# Nanobody designs against a STAS/SEC14 domain-containing protein

The surface covered by the binder combines two kinds of terrain. One is helical, with a greasy strip edged by lysines and ending in a histidine and a phenylalanine. The other is a set of loops offering small polar side chains, exposed backbone, and a few charges. The target is a STAS/SEC14 domain-containing protein from Flavobacteriales, and the binder is a nanobody. All structures and binding effects described here were computed, not measured.

Target sequence: MPKSETSILKISKHQETTDLGLLYFFDNYVIAEFNEGVKVNFISFEPCHRLIKKAFGEQDFGFISNRVNSYSIDITEAYLFNKAFPNAKTYATVTYNLSSKKVTEIENHFFKFNKQDFNSLAEAITWVRQTLEK

Starting nanobody: QVQLQESGGGVVGPGGSLRLACAFSGRTDDIEVVAWFRQTPGEERDFVAAIPMKGGLRSYGDFVEGRFTITRDNAKNTVNLQMNFLKPEDTADYYCAALAYGEGYGQILYWGQGTQVTVSS

Modelled complex:
Amino acid sequence: MPKSETSILKISKHQETTDLGLLYFFDNYVIAEFNEGVKVNFISFEPCHRLIKKAFGEQDFGFISNRVNSYSIDITEAYLFNKAFPNAKTYATVTYNLSSKKVTEIENHFFKFNKQDFNSLAEAITWVRQTLEK
Amino acid sequence: QVQLQESGGGVVGPGGSLRLACAFSGRTDDIEVVAWFRQTPGEERDFVAAIPMKGGLRSYGDFVEGRFTITRDNAKNTVNLQMNFLKPEDTADYYCAALAYGEGYGQILYWGQGTQVTVSS
Repeated sequence: MPKSETSILKISKHQETTDLGLLYFFDNYVIAEFNEGVKVNFISFEPCHRLIKKAFGEQDFGFISNRVNSYSIDITEAYLFNKAFPNAKTYATVTYNLSSKKVTEIENHFFKFNKQDFNSLAEAITWVRQTLEK
Repeated sequence: QVQLQESGGGVVGPGGSLRLACAFSGRTDDIEVVAWFRQTPGEERDFVAAIPMKGGLRSYGDFVEGRFTITRDNAKNTVNLQMNFLKPEDTADYYCAALAYGEGYGQILYWGQGTQVTVSS
């Protein structure tokens, strides 16, 4: 991640630490930076689910996966995630190498969110904010 | 570690059919999803199809338009891509990829060496 983008995370409203990693909350979107080697499935994501529901309730929100670390998501559980977040209007992924980009392309074919892939956190935030204004 | 080998490529006329196979070996229990990508010279690899090793879900790139079918045979450690109604624009190198998860490793994407499909008029 470019150094010019690290300051973006410093202006979040608040941050939460979970076993999966860090969540950075903004007015209507959240940025997740999960730890190296974790496995994200419906059970392990439950604390994040609670925090997101606390922050946004039933309001439309955006989710940004800032993939500075390598971790896995259980694709066979995509249907559970698709049902659990009806008010997630965007799912942006930010990747920093070709291997992670191809993994994200596979994931995108199983998750039903409005998904976009980016090489820059700033571009992802721009897209999320614009999409939520519509 | 996982090793992949593609086979079944070749030359076919427009409207013809080919069946690609991806054989995988090594730590095959770690494989969660197998996918096919294709690549033309000077371009990035494009998604063709994917199948999880569990369950019945399958997914295809939009350009497939119902012409290809991905299947798996877990007993033989293979995934196949049946390609029907081939068009000249389907000419590419076809790669299989295995998305594996190992405890303590996280996620690793393994690639085969590719098999050439040529659709000539």

Numbering is sequential along each chain, not an antibody scheme. In the starting design, binder Glu44 formed a salt bridge with target Lys101 and Lys102, while Phe37, Trp111 and Leu109 lay against Lys102. Ala35 met target Ile106, Leu99 met Val103, and Ala50, Pro52, Leu57 and Ser59 surrounded Phe110. Each design below altered the reference, meaning the best-predicted design up to that point.

## p.Pro52Trp

Binder Pro52, in CDR2, rested on target Thr76 and Phe110. The change put a large aromatic side chain there. By the model, this design was far less likely to bind, and the reference stayed. No reliable placement emerged, so new contacts cannot be read; tryptophan's bulk was probably too much for the space.

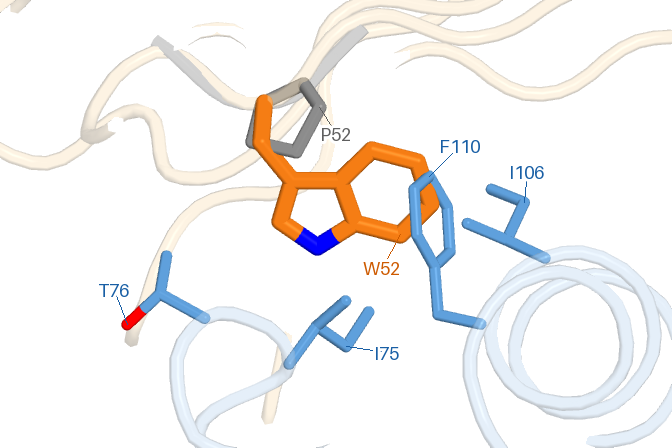
p.Pro52Trp laid onto the earlier design's pose, with the old side chain in gray, the new one in orange, and target Ile75, Thr76, Ile106 and Phe110 in blue. Throughout, dashed lines are the polar contacts of just the one model drawn; the text follows the consensus of the predictions, so the two can differ.

## p.Val33Tyr + p.Gly106Ser + p.Gln107His + p.Leu109Tyr

Val33 (CDR1) lay against target Ile75. In CDR3, Gly106 grazed Gly37, Gln107 covered Tyr71 and Ser72, and Leu109 sat on Lys102 and Val103. Predicted binding was far weaker with all four changes, and the reference was kept. The model gave no dependable pose. Two aliphatic side chains had become bulky aromatics, a plausible source of poor fit, though the four effects cannot be separated.

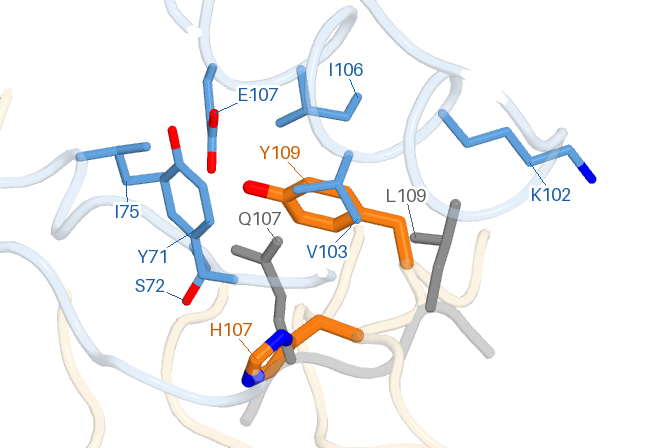
p.Gln107His and p.Leu109Tyr, with target Tyr71, Ser72, Ile75, Lys102, Val103, Ile106 and Glu107.

## p.Glu32Leu + p.Ser59Lys + p.Tyr101Phe + p.Gly106Phe

Glu32 (CDR1) formed a salt bridge with target Lys39. Ser59 (CDR2) hydrogen-bonded through its side chain to the backbone of His109 and also touched Phe110. Tyr101 (CDR3) lay on Lys39 and Ser72, and Gly106 only skimmed Gly37. The modelled interface deteriorated badly, leaving the reference unchanged. With no settled pose and four simultaneous changes, the cause remains open.

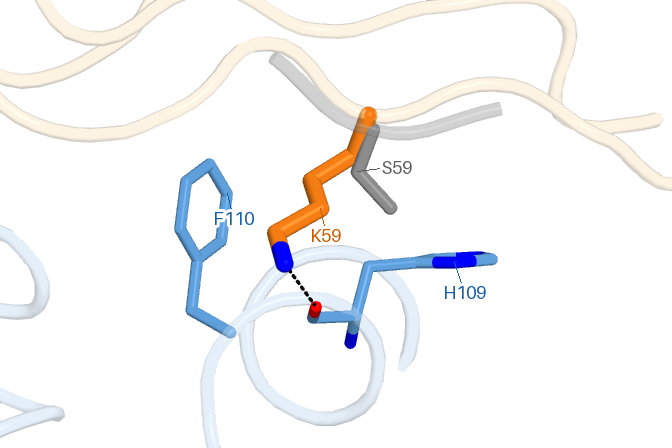
p.Ser59Lys, with target His109 and Phe110.

## p.Ala35Phe + p.Gln107Thr

Ala35 (CDR1) made a small greasy contact with target Ile106, and Gln107 lay over Tyr71 and Ser72. The pair was predicted to weaken binding greatly, so neither change was carried forward. Again the binder could not be placed with confidence. A phenylalanine where alanine had fitted may have been too large, but the pair does not isolate that effect.

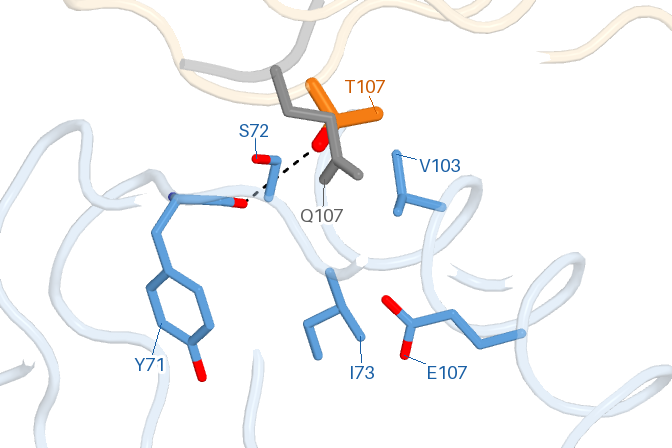
p.Gln107Thr, with target Tyr71, Ser72, Ile73, Val103 and Glu107.

## p.Leu109Phe

Leu109 (CDR3) sat against target Lys102 and Val103. Exchanging it for phenylalanine made the design less likely to bind, by the model, and the reference stood. Phe109 kept Lys102 but met Ile106 instead of Val103. The larger, flat ring probably suited this spot less well than leucine.

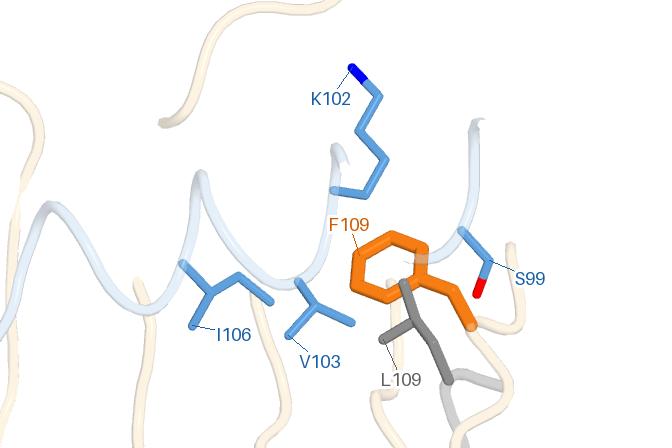
p.Leu109Phe, with target Ser99, Lys102, Val103 and Ile106.

## p.Val33Phe

Val33 (CDR1) contacted target Ile75. This single change enlarged the side chain while keeping it nonpolar. Predicted binding was far weaker, and valine remained in the reference. No convincing pose was found. Since greasiness was preserved, size is the likelier problem.

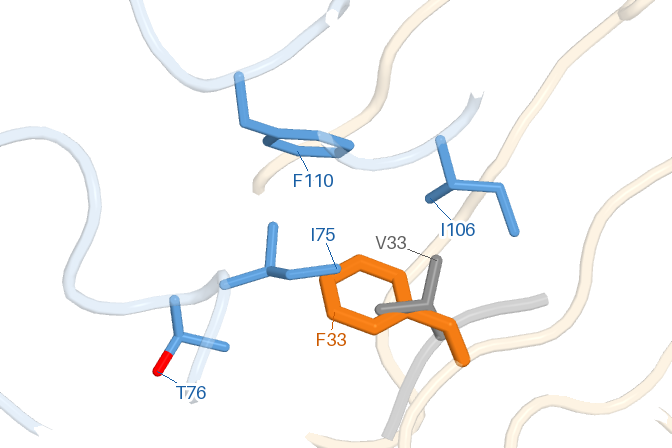
p.Val33Phe, with target Ile75, Thr76, Ile106 and Phe110.

## p.Gly106Arg

Gly106 (CDR3) made only a faint contact with target Gly37. An arginine here left predicted binding about the same, and the reference was retained. Arg106 formed a salt bridge with Glu36 and touched Ser70. Elsewhere, binder Glu32 came close to target Asp74, although its side chain also hydrogen-bonded to the backbone of Ile75. That nearness of like charges may have offset the new attraction.

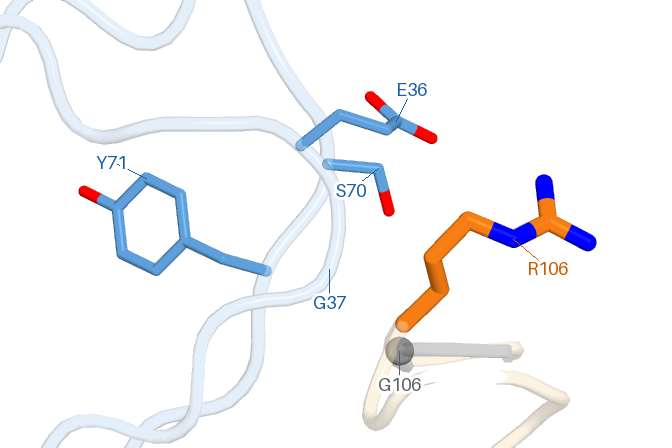
p.Gly106Arg, with target Glu36, Gly37, Ser70 and Tyr71.

## p.Pro52Val

Pro52 was again the position changed, still resting on target Thr76 and Phe110. Valine was predicted to strengthen binding, and this design became the new reference. Val52 touched the same two residues. It is a compact, nonpolar side chain that suits them, but the unchanged contacts do not explain the gain over proline.

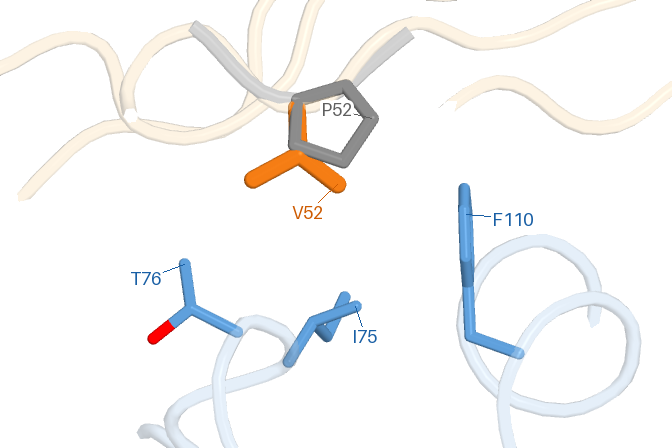
p.Pro52Val, with target Ile75, Thr76 and Phe110.

## p.Gly104Asn + p.Tyr105Gly

In CDR3, Gly104 had no steady target contact, and Tyr105 lightly touched target Glu36 and Gly37. Together the changes made no clear difference to predicted binding, and the reference was unchanged. Asn104 and Gly105 each grazed Gly37. Little contact was at stake, which may be why removing the aromatic side chain cost so little in this pair.

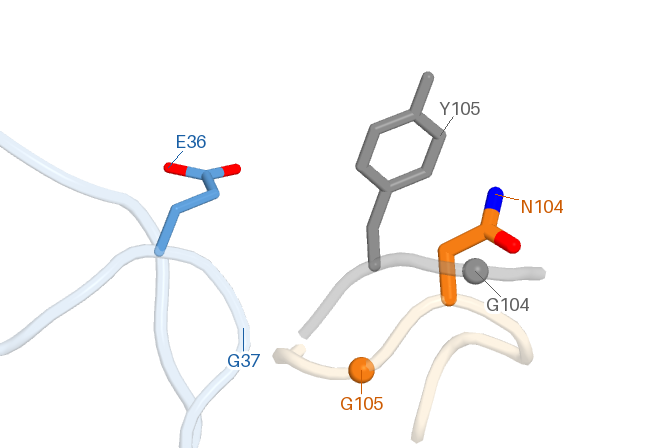
p.Tyr105Gly and p.Gly104Asn, with target Glu36 and Gly37.

## p.Gly106Leu + p.Leu109Thr

Gly106 skimmed target Gly37, while Leu109 covered Lys102 and Val103. The modelled interface deteriorated, so both original residues were kept. Leu106 reached Val103, but Thr109 had no steady contact. Leu99 moved from Val103 to Ile106, and Gln107 lost its backbone hydrogen bond to Ser70. Threonine's shorter, more polar side chain probably made a poor substitute for leucine, though the effects remain entangled.

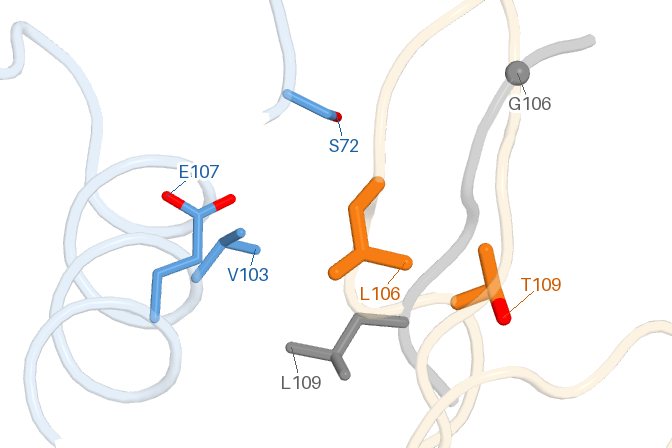
p.Gly106Leu and p.Leu109Thr, with the old binder laid onto the new pose and target Ser72, Val103 and Glu107 shown.

## p.Val33Ala + p.Arg58Thr + p.Tyr101Ile + p.Gln107Thr

In the reference, Val33 brushed target Ile75 and Ile106, Arg58 (CDR2) brushed Phe110, and Tyr101 lay on Lys39. Gln107 packed against Ser72 and made a backbone hydrogen bond to Ser70. Predicted binding held roughly level, and none of the four changes was adopted. Ala33 and Thr58 made only light contacts, as did Ile101 with Lys39 and Ser72. Thr107 kept the backbone bond, while its side chain bonded to the backbone of Tyr71 and touched Val103. Those gains may have balanced losses elsewhere.

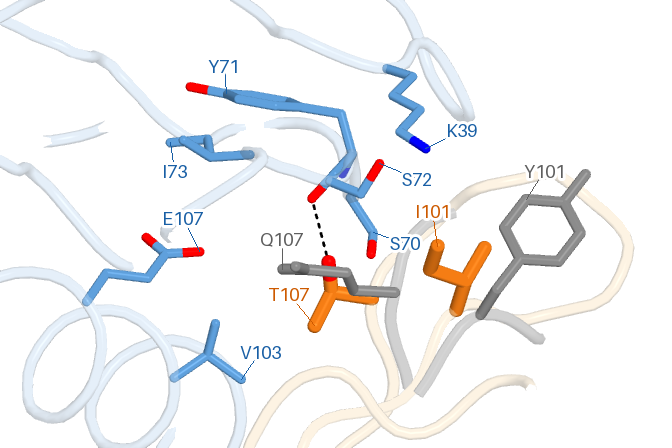
p.Gln107Thr and p.Tyr101Ile, with target Lys39, Ser70, Tyr71, Ser72, Ile73, Val103 and Glu107.

## p.Glu32Gln + p.Lys54Arg

Glu32 now only grazed target Ile73, and Lys54 (CDR2) grazed Thr76. With both changed, the design was more likely to bind, by the model, and it became the reference. The direct contacts stayed light. Nearby, Val33 reached Ile106, while Tyr105 packed on Lys39 and formed a backbone-to-backbone hydrogen bond with Gly37. Neutral glutamine may sit more easily than glutamate near acidic Asp74, but the gain belongs to the pair.

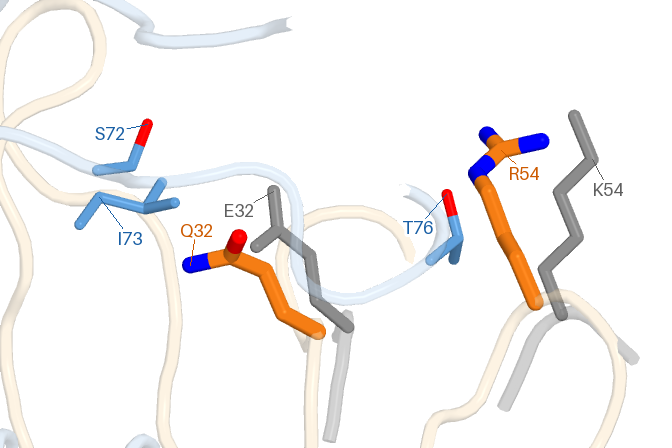
p.Glu32Gln and p.Lys54Arg, with target Ser72, Ile73 and Thr76.

## p.Val34Ile + p.Tyr101Ile + p.Tyr105Gly + p.Gln107Ser

Val34 (CDR1) had no steady target contact, and Tyr101 rested on Ser72. Tyr105 packed on Lys39 and used its backbone to bond with Gly37 and Ser72. Gln107 touched Tyr71 and Ser72 and made a backbone bond to Ser70. The four changes together were predicted to strengthen binding, and all entered the reference. Ile101 kept Ser72, and Gly105 kept a backbone bond to it. Ser107 kept its bond to Ser70, added backbone and side-chain bonds to the backbone of Tyr71, and met Val103. Small, polar serine seems suited to this stretch, though its share of the gain is unknown.

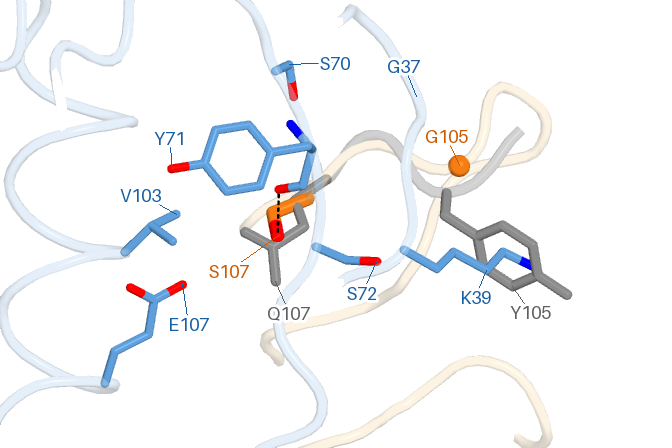
p.Gln107Ser and p.Tyr105Gly, with target Gly37, Lys39, Ser70, Tyr71, Ser72, Val103 and Glu107.

## p.Leu57Ile + p.Ser59Arg

Leu57 (CDR2) lay on target Phe110. Ser59 touched His109 and Phe110 and bonded through its side chain to the backbone of His109. Predicted binding was essentially unchanged, and the reference stayed in place. Ile57 kept Phe110, and Arg59 retained every listed contact of serine. Similar nonpolar contact and a preserved hydrogen bond fit the level result.

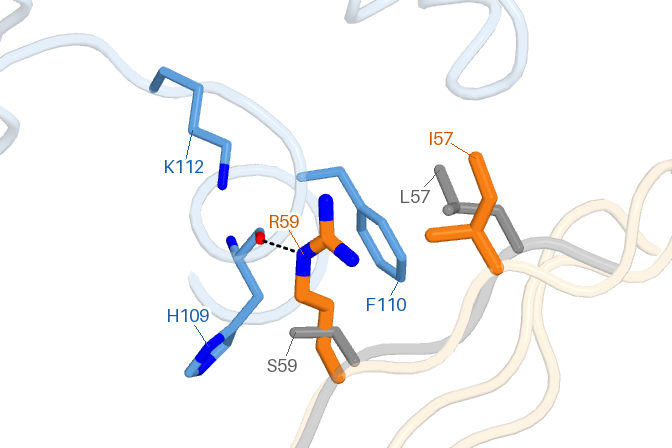
p.Ser59Arg and p.Leu57Ile, with target His109, Phe110 and Lys112.

## p.Gln32Tyr + p.Arg54Tyr + p.Leu99Ile + p.Gly106Gln

Gln32 packed on target Ile75, and its side chain bonded to the backbone of Ile73 and Ile75. Arg54 grazed Thr76, Leu99 lay on Val103 and Ile106, and Gly106 skimmed the loop from Ser70 to Ser72. Predicted binding was weaker, and the changes were dropped. Tyr32 kept its bonds and touched more of the loop, Ile99 held both partners, and Gln106 met Ser70. However, Val33 lost Ile106, Ile101 lost Ser72, and Gly105 lost its backbone bond to Ser72. These indirect losses may outweigh the local gains.

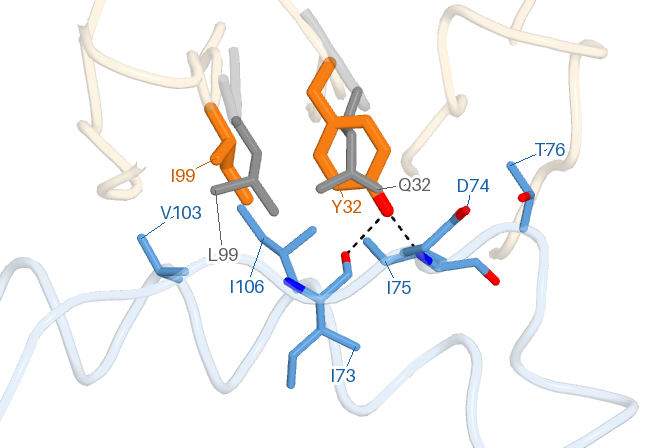
p.Gln32Tyr and p.Leu99Ile, with target Ile73, Asp74, Ile75, Thr76, Val103 and Ile106.

## p.Ala35Arg + p.Leu99Gly

Ala35 touched target Ile106, and Leu99 bridged Val103 and Ile106. This design was far less likely to bind, by the model, so the reference was untouched. No pose could be trusted. The pair placed a charged side chain beside a nonpolar residue and removed leucine's greasy surface, both plausible handicaps.

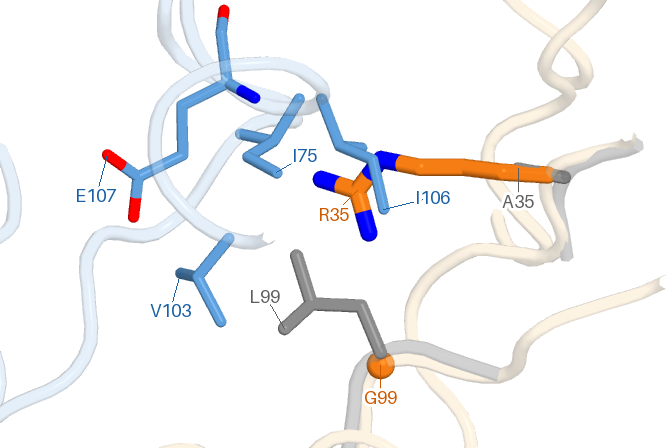
p.Ala35Arg and p.Leu99Gly laid onto the earlier design's pose, with target Ile75, Val103, Ile106 and Glu107.

## p.Leu57Val

Leu57 lay against target Phe110. Shortening it to valine produced no meaningful shift in predicted binding, and leucine stayed. Val57 still met Phe110, and binder Val33 also reached that ring. Another nonpolar side chain apparently served about as well.

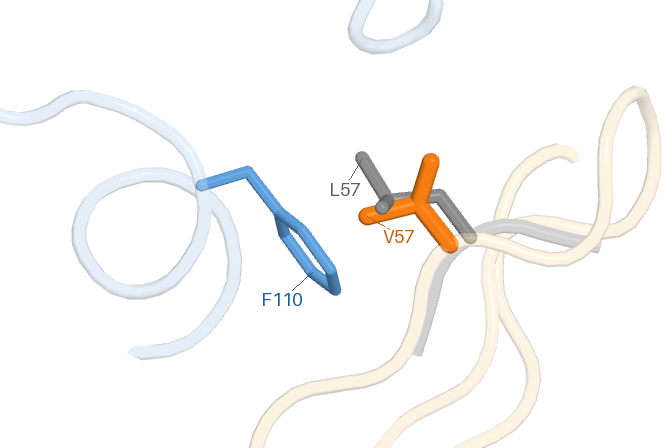
p.Leu57Val, with target Phe110.

## p.Ala50Thr + p.Leu99Tyr + p.Gly104Pro + p.Gly106Tyr

Ala50 (CDR2) contacted target Phe110, and Leu99 covered Val103 and Ile106. Gly104 grazed Gly37, and Gly106 lightly touched the neighboring loops. The modelled interface deteriorated severely, and the reference survived intact. Thr50 kept Phe110, Pro104 met Gly37, and Tyr106 met Ser70. Tyr99 bonded through its side chain to the backbone of Ile73 and touched Ile75 and Val103, but lost Ile106. Val33 also left Ile106, and Ser59 lost its bond to His109. Disruption of the greasy center is a likely contributor, not a proven cause.

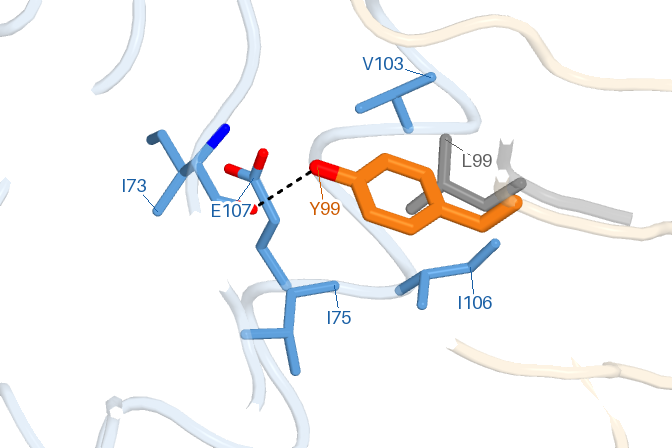
p.Leu99Tyr, with target Ile73, Ile75, Val103, Ile106 and Glu107.

## The final design

The last reference was the best design overall, and its predicted binding was far stronger than the starting design's. It carried p.Glu32Gln, p.Val34Ile, p.Pro52Val, p.Lys54Arg, p.Tyr101Ile, p.Tyr105Gly and p.Gln107Ser.

Final nanobody: QVQLQESGGGVVGPGGSLRLACAFSGRTDDIQVIAWFRQTPGEERDFVAAIVMRGGLRSYGDFVEGRFTITRDNAKNTVNLQMNFLKPEDTADYYCAALAIGEGGGSILYWGQGTQVTVSS

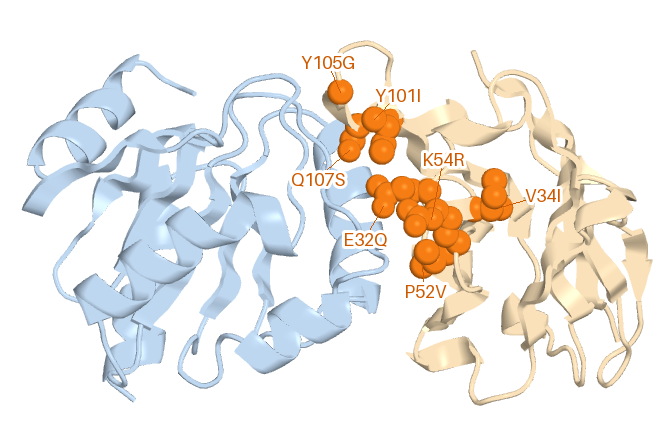
The whole final complex, with the target in pale blue, the binder in pale orange, and the side chains that differ from the start as orange spheres.

## What this target wants from a binder

The predictions favored a compact, nonpolar center against target Val103, Ile106 and Phe110. Binder positions 33 and 35 suited small side chains: Phe33 failed alone, while Phe35 and Arg35 appeared only in failing combinations. Leucine remained the preferred choice at 99 and 109. At 109, phenylalanine alone was worse; the alternatives at 99 were tested only in groups. Position 52 favored valine over proline and rejected tryptophan, while position 57 accepted valine about as well as leucine.

Around this center, the predictions favored modest polar groups. Ser59 could bond to the backbone of His109, and arginine was tolerated there alongside Ile57. Gln32 and Ser107 could reach loop backbone, but both arrived in improving groups, so their individual value is uncertain. Glycine at 105 was compatible with good predictions, and glycine at 106 was never bettered. Glu44, never varied, paired with Lys101 and Lys102 and is a sensible residue to keep. The clearest things to avoid were large aromatics at 33 and 52; charge at 35 also looked risky, though it was never tested alone.